# Side-chain changes in a nanobody against a Bacteroidota AraC/XylS-type protein

The target was an HTH araC/xylS-type domain-containing protein from Bacteroidota.

Target sequence: MTYYQHIVLNLHRRLYPNEDIRARIIQAKRYIDRHYYLALSLDKMASEVFLSKFHFIRIYRKYYGKTPYAYLKEVRLARAKELLRSGMPIKDVCYAVGFDSIPSFTRLYKEWTGTSPGKQMSNSG

Starting nanobody, numbered sequentially along the chain: QVQLVESGGGLVQVGGSLRLSCVVSGSTIKYLPMGWYRQAPGKRREMVADIGPLDDIYYAGSVKGRFTISRDNAKKTSYLQMNNVKPEDTGVYYCRLIYRRSYWGQGTQVTVSS

Modelled complex:
Amino acid sequence: MTYYQHIVLNLHRRLYPNEDIRARIIQAKRYIDRHYYLALSLDKMASEVFLSKFHFIRIYRKYYGKTPYAYLKEVRLARAKELLRSGMPIKDVCYAVGFDSIPSFTRLYKEWTGTSPGKQMSNSG
Amino acid sequence: QVQLVESGGGLVQVGGSLRLSCVVSGSTIKYLPMGWYRQAPGKRREMVADIGPLDDIYYAGSVKGRFTISRDNAKKTSYLQMNNVKPEDTGVYYCRLIYRRSYWGQGTQVTVSS
């Protein structure tokens, strides 16, 4: 089944390349939307859609106007904003949405929103 | 230290129901991603159900409509309600909590008999 499926998919990709790739890139975006809080590498995301990492990045950007990792960061930051409004401690928000470094999260959040996570928590009250 | 203990596994007949529990010690669970995973012999561990930080829930297609994930933050417990079980549901079920890294329980065996 798996070997045969790979052969059939390769033949289909030769005959209908844009149709197959479009479906895979849509699936990739859904995967990011649903799994943003997990440890997602570009290799893992690309493997979910059966593309090499560099092919995946280029085609994803062509279809969505940004790289998969840039999109993942935006999803995480948007969810972090919601959690900060709930009063959750900054370090817990950082890890809950899938970042692994509080300094990196703080910088990215301020760059994205214009407001530090600490100031965002104060303004929620 | 953070520890996860699953319980509620066992033998269940096809079409029956079973409720798994995962008690977390050493952490709160509110706003933390949690999930249930399973592993059949000779197969990879696969996601069954996830709960995200904003209570956003996702199910594997094979269990959607039959299984329900939930949690009780006061009891620090996650539940997996398994209804209308099938032989394909047989495996070891693991609870997962994500806080900086993944924490896993040791698993509970579920065996579906015909």
């Amino acid at each position: 089944m798996t070997y045969y499926q790979h052969i059939v998919l390769n033949l289909h990709r030769r005959l209908y390349p844009n149709e197959d790739i479009r479906a895979r890139i849509i699936q990739a975006k859904r995967y990011i939307d649903r799994h943003y809080y997990l440890a997602l590498s570009l290799d893992k995301m690309a493997s979910e859609v059966f593309l090499s990492k560099f092919h995946f990045i280029r085609i994803y950007r062509k279809y969505y106007g940004k790289t998969p990792y840039a999109y993942l960061k935006e999803v995480r930051l948007a969810r972090a904003k919601e959690l900060l409004r709930s009063g959750m401690p900054i370090k817990d928000v950082c890890y809950a949405v899938g970042f692994d470094s509080i300094p990196s999260f703080t910088r990215l959040y301020k760059e994205w929103t214009g407001t530090s996570p600490g100031k965002q928590m104060s303004n929620s009250g | 230290q953070v520890q996860l203990v699953e319980s509620g596994g066992g033998l269940v007949q096809v079409g029956g129901s079973l409720r798994l529990s995962c008690v977390v010690s050493g952490s709160t669970i509110k706003y933390l991603p949690m999930g249930w995973y399973r592993q059949a012999p000779g197969k990879r561990r696969e996601m069954v159900a996830d709960i995200g930080p904003l209570d956003d829930i996702y199910y594997a297609g094979s269990v959607k409509g039959r299984f329900t994930i939930s949690r009780d933050n006061a009891k620090k417990t996650s539940y997996l309600q398994m209804n209308n079980v099938k032989p394909e549901d047989t495996g070891v079920y693991y609870c997962r909590l994500i806080y900086r890294r993944s924490y896993w329980g040791q698993g509970t065996q579920v065996t579906v008999s015909s």

All structures and effects on binding described here came from computation, and none was measured experimentally.

## 1. Binder position 56

With glutamate in place of Asp56 in CDR2, the binder was predicted to bind more tightly. Aspartate had hydrogen-bonded to target Tyr36, and glutamate kept that bond while also packing against the residue. Its extra methylene probably supplied the reach to do both. Although binder Pro33 lost contact with target Ala96, this variant became the parent sequence.

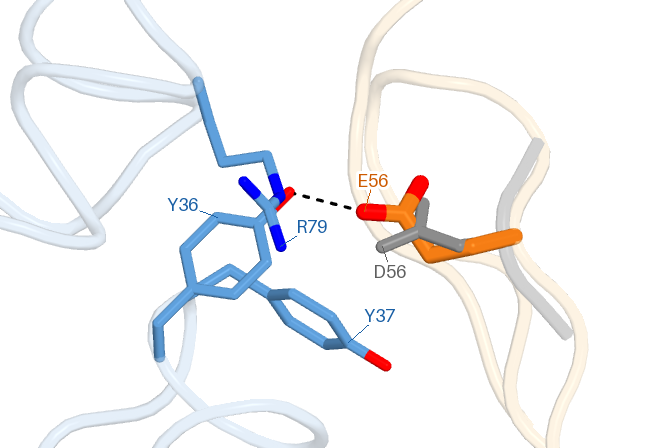
Glutamate in place of Asp56 near target Tyr36, Tyr37 and Arg79, with the old side chain gray, the new one orange and target residues blue. These views use one predicted model apiece and draw its polar contacts as dashes; the discussion ignores those that don't recur across predictions.

## 2. Binder positions 58, 96 and 99

Methionine in place of Tyr58, threonine in place of Arg96 and glutamate in place of Tyr99 were together computed to be unfavorable. Met58 added target His35 to the existing Arg34 contact, while Thr96 lost a marginal contact with target Leu38. In CDR3, Tyr99 had hydrogen-bonded to target Asp92 and packed against it and Tyr95, whereas Glu99 only grazed Tyr95. Placing a carboxylate near Asp92 may have been costly, though that change was not isolated.

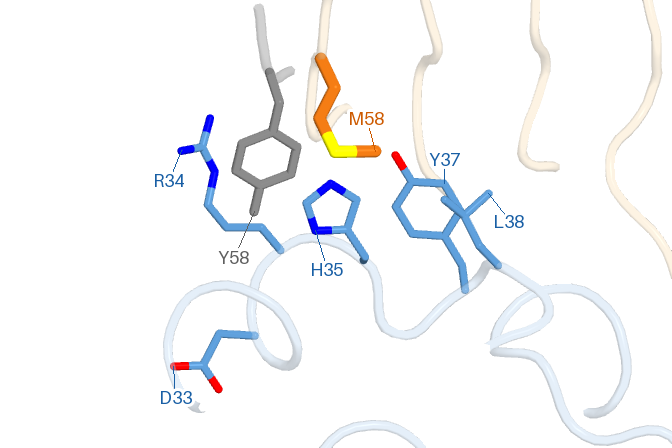
Methionine in place of Tyr58, near target Arg34, His35 and Tyr37.

## 3. Binder position 33

Isoleucine in place of Pro33 left the binder far less likely to bind, by the model. This CDR1 proline had rested against target Tyr37, and the variant could not be placed reliably on the target. Proline's compact ring and restricted backbone may have shaped the loop in a way that isoleucine could not.

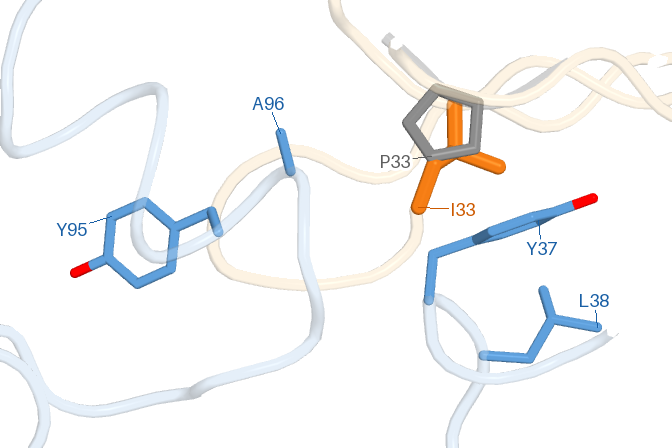
Isoleucine in place of Pro33, with target Tyr37, Leu38, Tyr95 and Ala96.

## 4. Binder positions 54, 56 and 98

A variant with proline in place of Leu54, valine in place of Glu56 and leucine in place of Ile98 was predicted to bind much more weakly. Leu54 in CDR2 had packed against target Arg79, Glu82 and Leu83, but proline merely brushed Leu83. Val56 made no lasting contact, and position 98 remained peripheral. The CDR2 losses were the likeliest cause, and a new backbone hydrogen bond from binder Pro53 to target Tyr36 did not offset them.

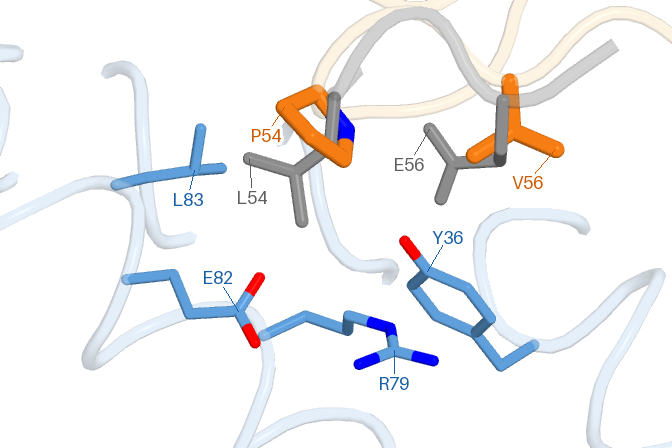
Proline in place of Leu54 and valine in place of Glu56, with target Tyr36, Arg79, Glu82 and Leu83.

## 5. Binder positions 33, 52 and 98

The combination of threonine in place of Pro33, phenylalanine in place of Gly52 and valine in place of Ile98 was computed to be highly unfavorable. All of the original residues had lain against or near target Tyr37, and no dependable binding geometry emerged without them. A phenyl ring may not have fitted where glycine sat, but the loss of proline could also have been responsible.

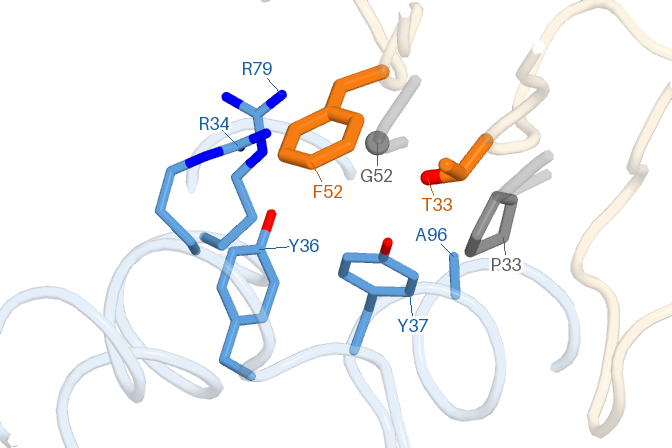
Threonine in place of Pro33 and phenylalanine in place of Gly52, near target Tyr36, Tyr37 and Ala96.

## 6. Binder position 33

Tyrosine in place of Pro33 gave a binder predicted to bind more weakly. Like proline, it packed against target Tyr37, so the contacts did not explain the decline. Since the larger tyrosine fared less badly than isoleucine, bulk alone seemed unlikely to account for the preference for proline.

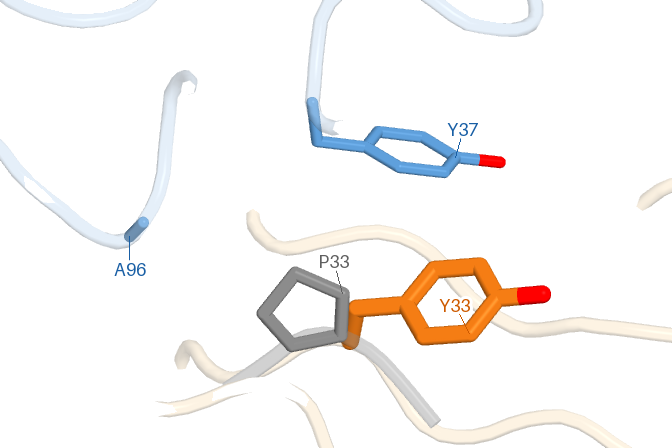
Tyrosine in place of Pro33, beside target Tyr37 and Ala96.

## 7. Binder position 56

By the model, tyrosine in place of Glu56 made binding far less likely. Both the hydrogen bond and the packing with target Tyr36 disappeared, leaving only a glancing contact with target Glu82. The rigid, neutral ring apparently could not substitute for a carboxylate, which either acidic residue had presented to Tyr36.

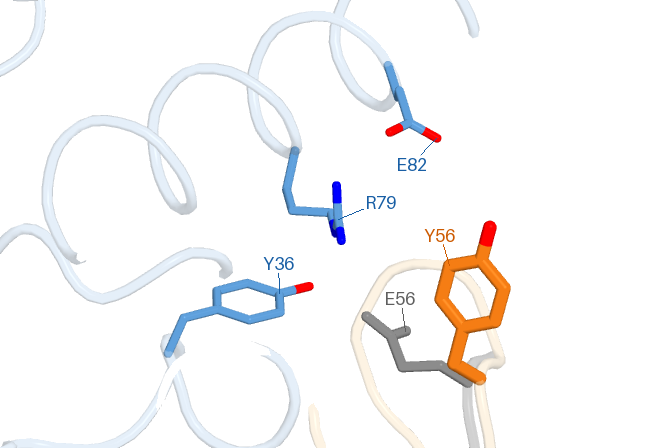
Tyrosine in place of Glu56, with target Tyr36, Arg79 and Glu82.

## 8. Binder positions 33, 52 and 54

Phenylalanine in place of Pro33, tryptophan in place of Gly52 and tyrosine in place of Leu54 were jointly computed to be very unfavorable. The parent residues had met target Tyr37 and the patch around Leu83, whereas the variant's position on the target was uncertain. So much aromatic bulk may have crowded the interface, although no single change could be blamed.

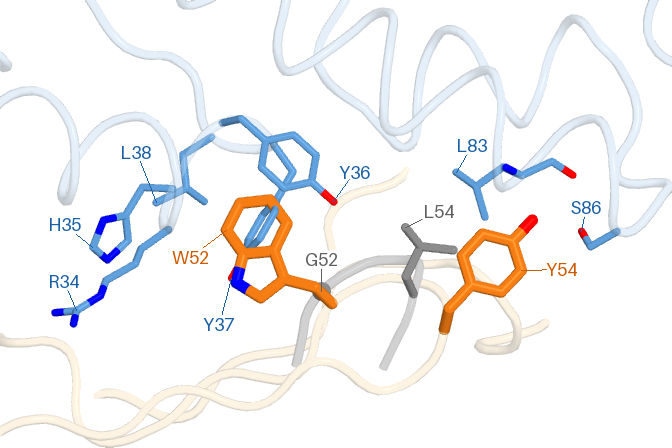
Tyrosine in place of Leu54 and tryptophan in place of Gly52, laid onto the parent's pose near target Tyr36, Tyr37 and Leu83.

## 9. Binder position 96

With tyrosine in place of Arg96 in CDR3, the nanobody was predicted to bind more weakly. A faint contact with target Leu38 gave way to an equally faint one with Tyr37. Binder Asp50 gained a hydrogen bond to target Tyr37, but binder Tyr99 stopped packing against target Tyr95. The cost may therefore have been indirect, through the arrangement of CDR3.

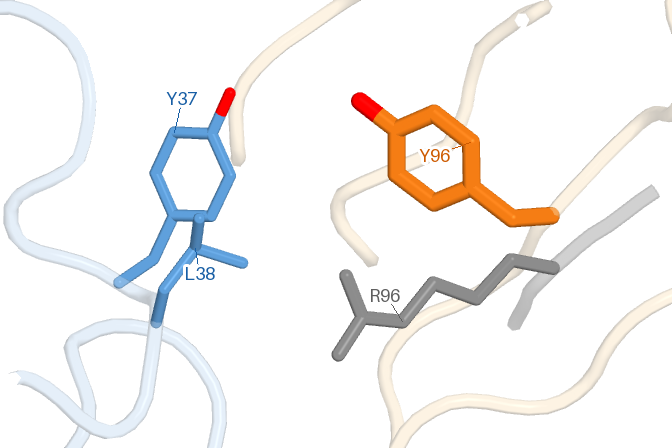
Tyrosine in place of Arg96, near target Tyr37 and Leu38.

## 10. Binder position 54

Serine in place of Leu54 was computed to be strongly unfavorable. It remained near target Arg79, Glu82 and Leu83 but scarcely reached them. Arginine and glutamate have aliphatic stems, which together with Leu83 can form a hydrophobic surface. Leucine presumably covered that surface far better than a short, polar side chain could.

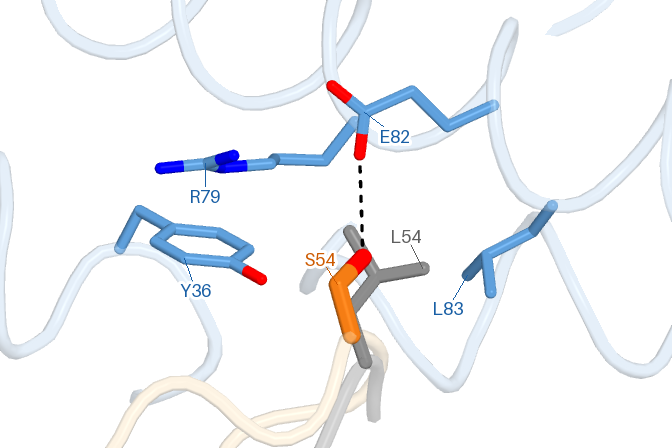
Serine in place of Leu54, with target Tyr36, Arg79, Glu82 and Leu83.

## 11. Binder position 31

Asparagine in place of Tyr31 in CDR1 made the nanobody more likely to bind, by the model. Tyrosine had packed against target Leu83, Ser86 and Met88, and asparagine kept only the Leu83 and Met88 contacts. Binder Pro53 also lost its packing on Leu83. The contacts thus left the gain unexplained, though a smaller residue may have fitted more easily. The variant became the parent sequence.

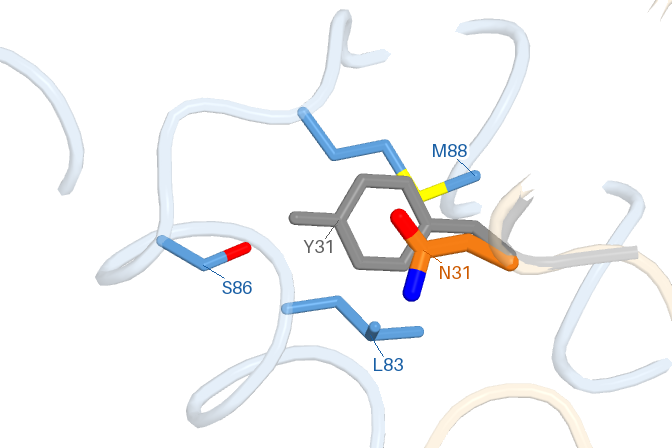
Asparagine in place of Tyr31, beside target Leu83, Ser86 and Met88.

## 12. Binder position 54

The variant carrying alanine in place of Leu54 was predicted to bind far more weakly. Leucine's packing dwindled to light contacts with target Tyr36, Arg79 and Glu82, and the binder shifted on the target. Alanine is nonpolar yet suffered as serine had, which suggested that this site needed side-chain volume.

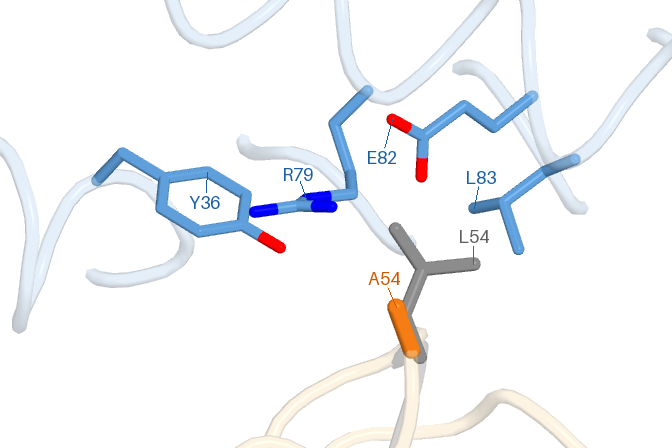
Alanine in place of Leu54, with target Tyr36, Arg79, Glu82 and Leu83.

## 13. Binder positions 31, 54 and 99

Binding was much less likely, by the model, with tyrosine in place of Asn31, glycine in place of Leu54 and arginine in place of Tyr99. The restored Tyr31 kept contact with target Leu83 and Met88, while Gly54 only skimmed target Arg79. Arg99 exchanged tyrosine's hydrogen bond and packing for a salt bridge with target Asp92. Given the serine and alanine results, removing leucine probably dominated and masked any effect of arginine.

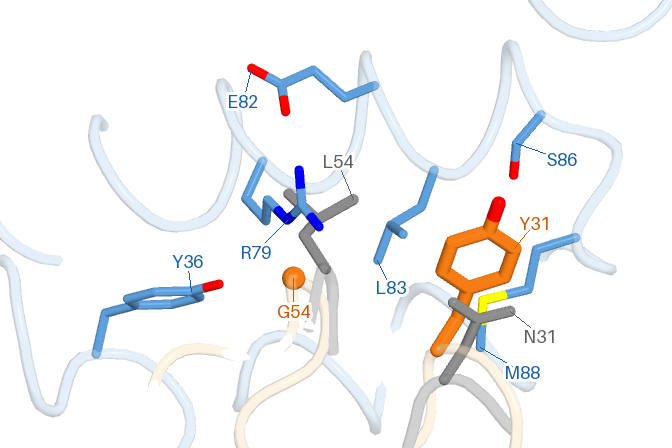
Tyrosine in place of Asn31 and glycine in place of Leu54, near target Arg79, Leu83 and Met88.

## 14. Binder position 102

Alanine in place of Ser102 was computed to be roughly neutral, and the parent sequence was kept. Neither residue at this CDR3 position made steady contact with the target. Elsewhere, binder Asp50 and Pro53 gained packing, while binder Glu56 lost a salt bridge with target Arg79 and Tyr99 lost its hydrogen bond to target Asp92. These rearrangements had little net effect.

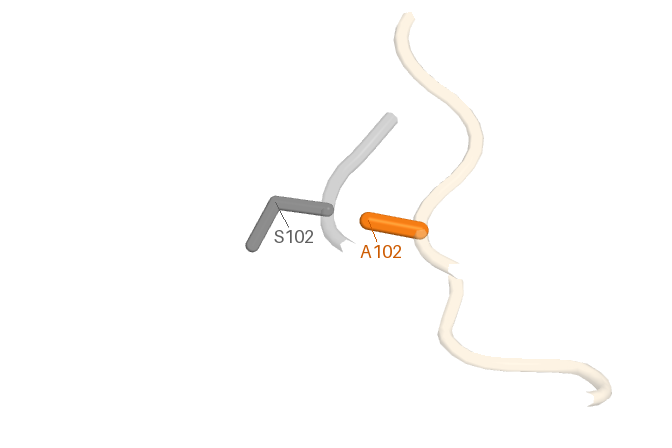
Alanine in place of Ser102, with no target residue close enough to be drawn.

## 15. Binder position 58

With tryptophan in place of Tyr58 in CDR2, the binder was predicted to bind about as tightly as before. The larger ring extended the packing from target Arg34 to His35, and binder Met47 and Asp50 also gained contacts. More contact evidently did not guarantee an advantage here, and the change was not carried forward.

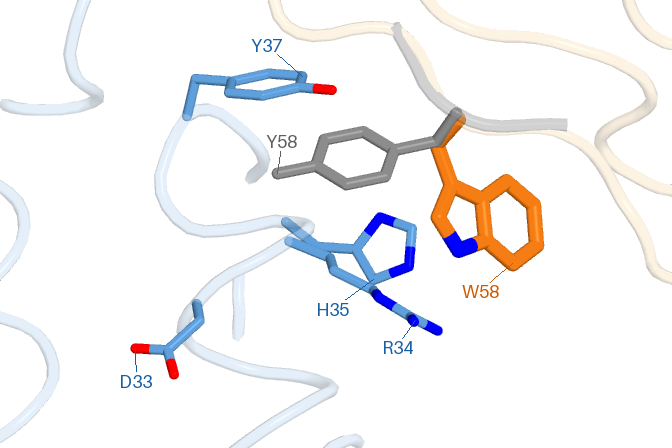
Tryptophan in place of Tyr58, near target Arg34, His35 and Tyr37.

## 16. Binder positions 50, 55 and 99

Serine in place of Asp50, glycine in place of Asp55 and arginine in place of Tyr99 produced a binder predicted to bind more tightly. In CDR2, Ser50 hydrogen-bonded to target Tyr37, which aspartate had only brushed, while position 55 still made no steady contact. Arg99 again traded tyrosine's contacts for a salt bridge with target Asp92. Binder Met47 and Pro53 gained packing on target Leu38 and Leu83, respectively. The new polar pairings plausibly helped, but their contributions could not be separated. All three changes were retained.

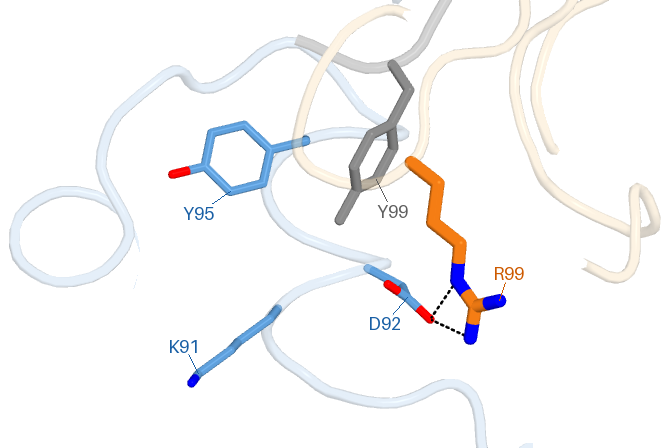
Arginine in place of Tyr99, with target Lys91, Asp92 and Tyr95.

## What the predictions favored

The round 16 design was the best overall, and was predicted to bind far more tightly than the starting nanobody. Its interface was modelled with confidence, and it differed from the start by Asn31, Ser50, Gly55, Glu56 and Arg99.

Final sequence: QVQLVESGGGLVQVGGSLRLSCVVSGSTIKNLPMGWYRQAPGKRREMVASIGPLGEIYYAGSVKGRFTISRDNAKKTSYLQMNNVKPEDTGVYYCRLIRRRSYWGQGTQVTVSS

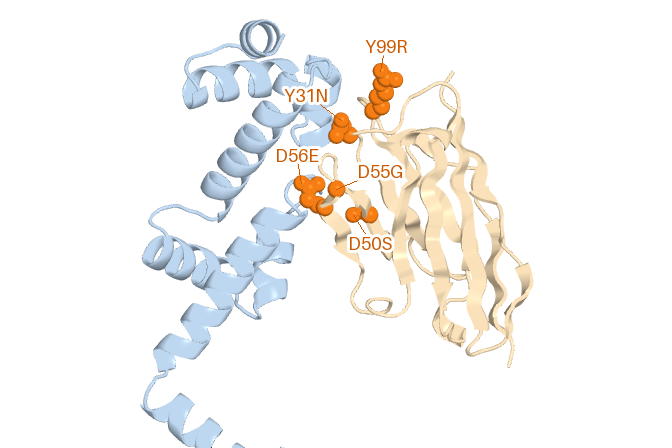
The whole final complex, with the target pale blue, the binder pale orange and side chains that differ from the start as orange spheres.

The predictions favored an interface centered on CDR2. Binder position 54 needed a sizeable hydrophobic side chain, here leucine, against target Arg79, Glu82 and Leu83. Position 56 was best served by glutamate, which hydrogen-bonded to and packed against target Tyr36. Between these sites on the target, the unchanged binder Pro53 rested on Tyr36, Tyr37, Leu83 and Ala96. In CDR1, proline was preferred at position 33, and asparagine over tyrosine at position 31, beside target Leu83 and Met88.

In the final CDR3, Arg99 and Arg100 both formed salt bridges with target Asp92, and Arg100 also packed against target Lys91 and Tyr95. Positive charge therefore appeared to suit this region, as did a small hydrogen-bonding residue at position 50 facing target Tyr37, although neither was tested alone. Position 58 tolerated tryptophan, and position 102 alanine.

The predictions argued against shrinking binder Leu54, replacing Pro33, or putting tyrosine at positions 56 or 96. Less certainly, because they appeared only in combinations, bulky rings at position 52 and an acidic residue at position 99 were also best avoided.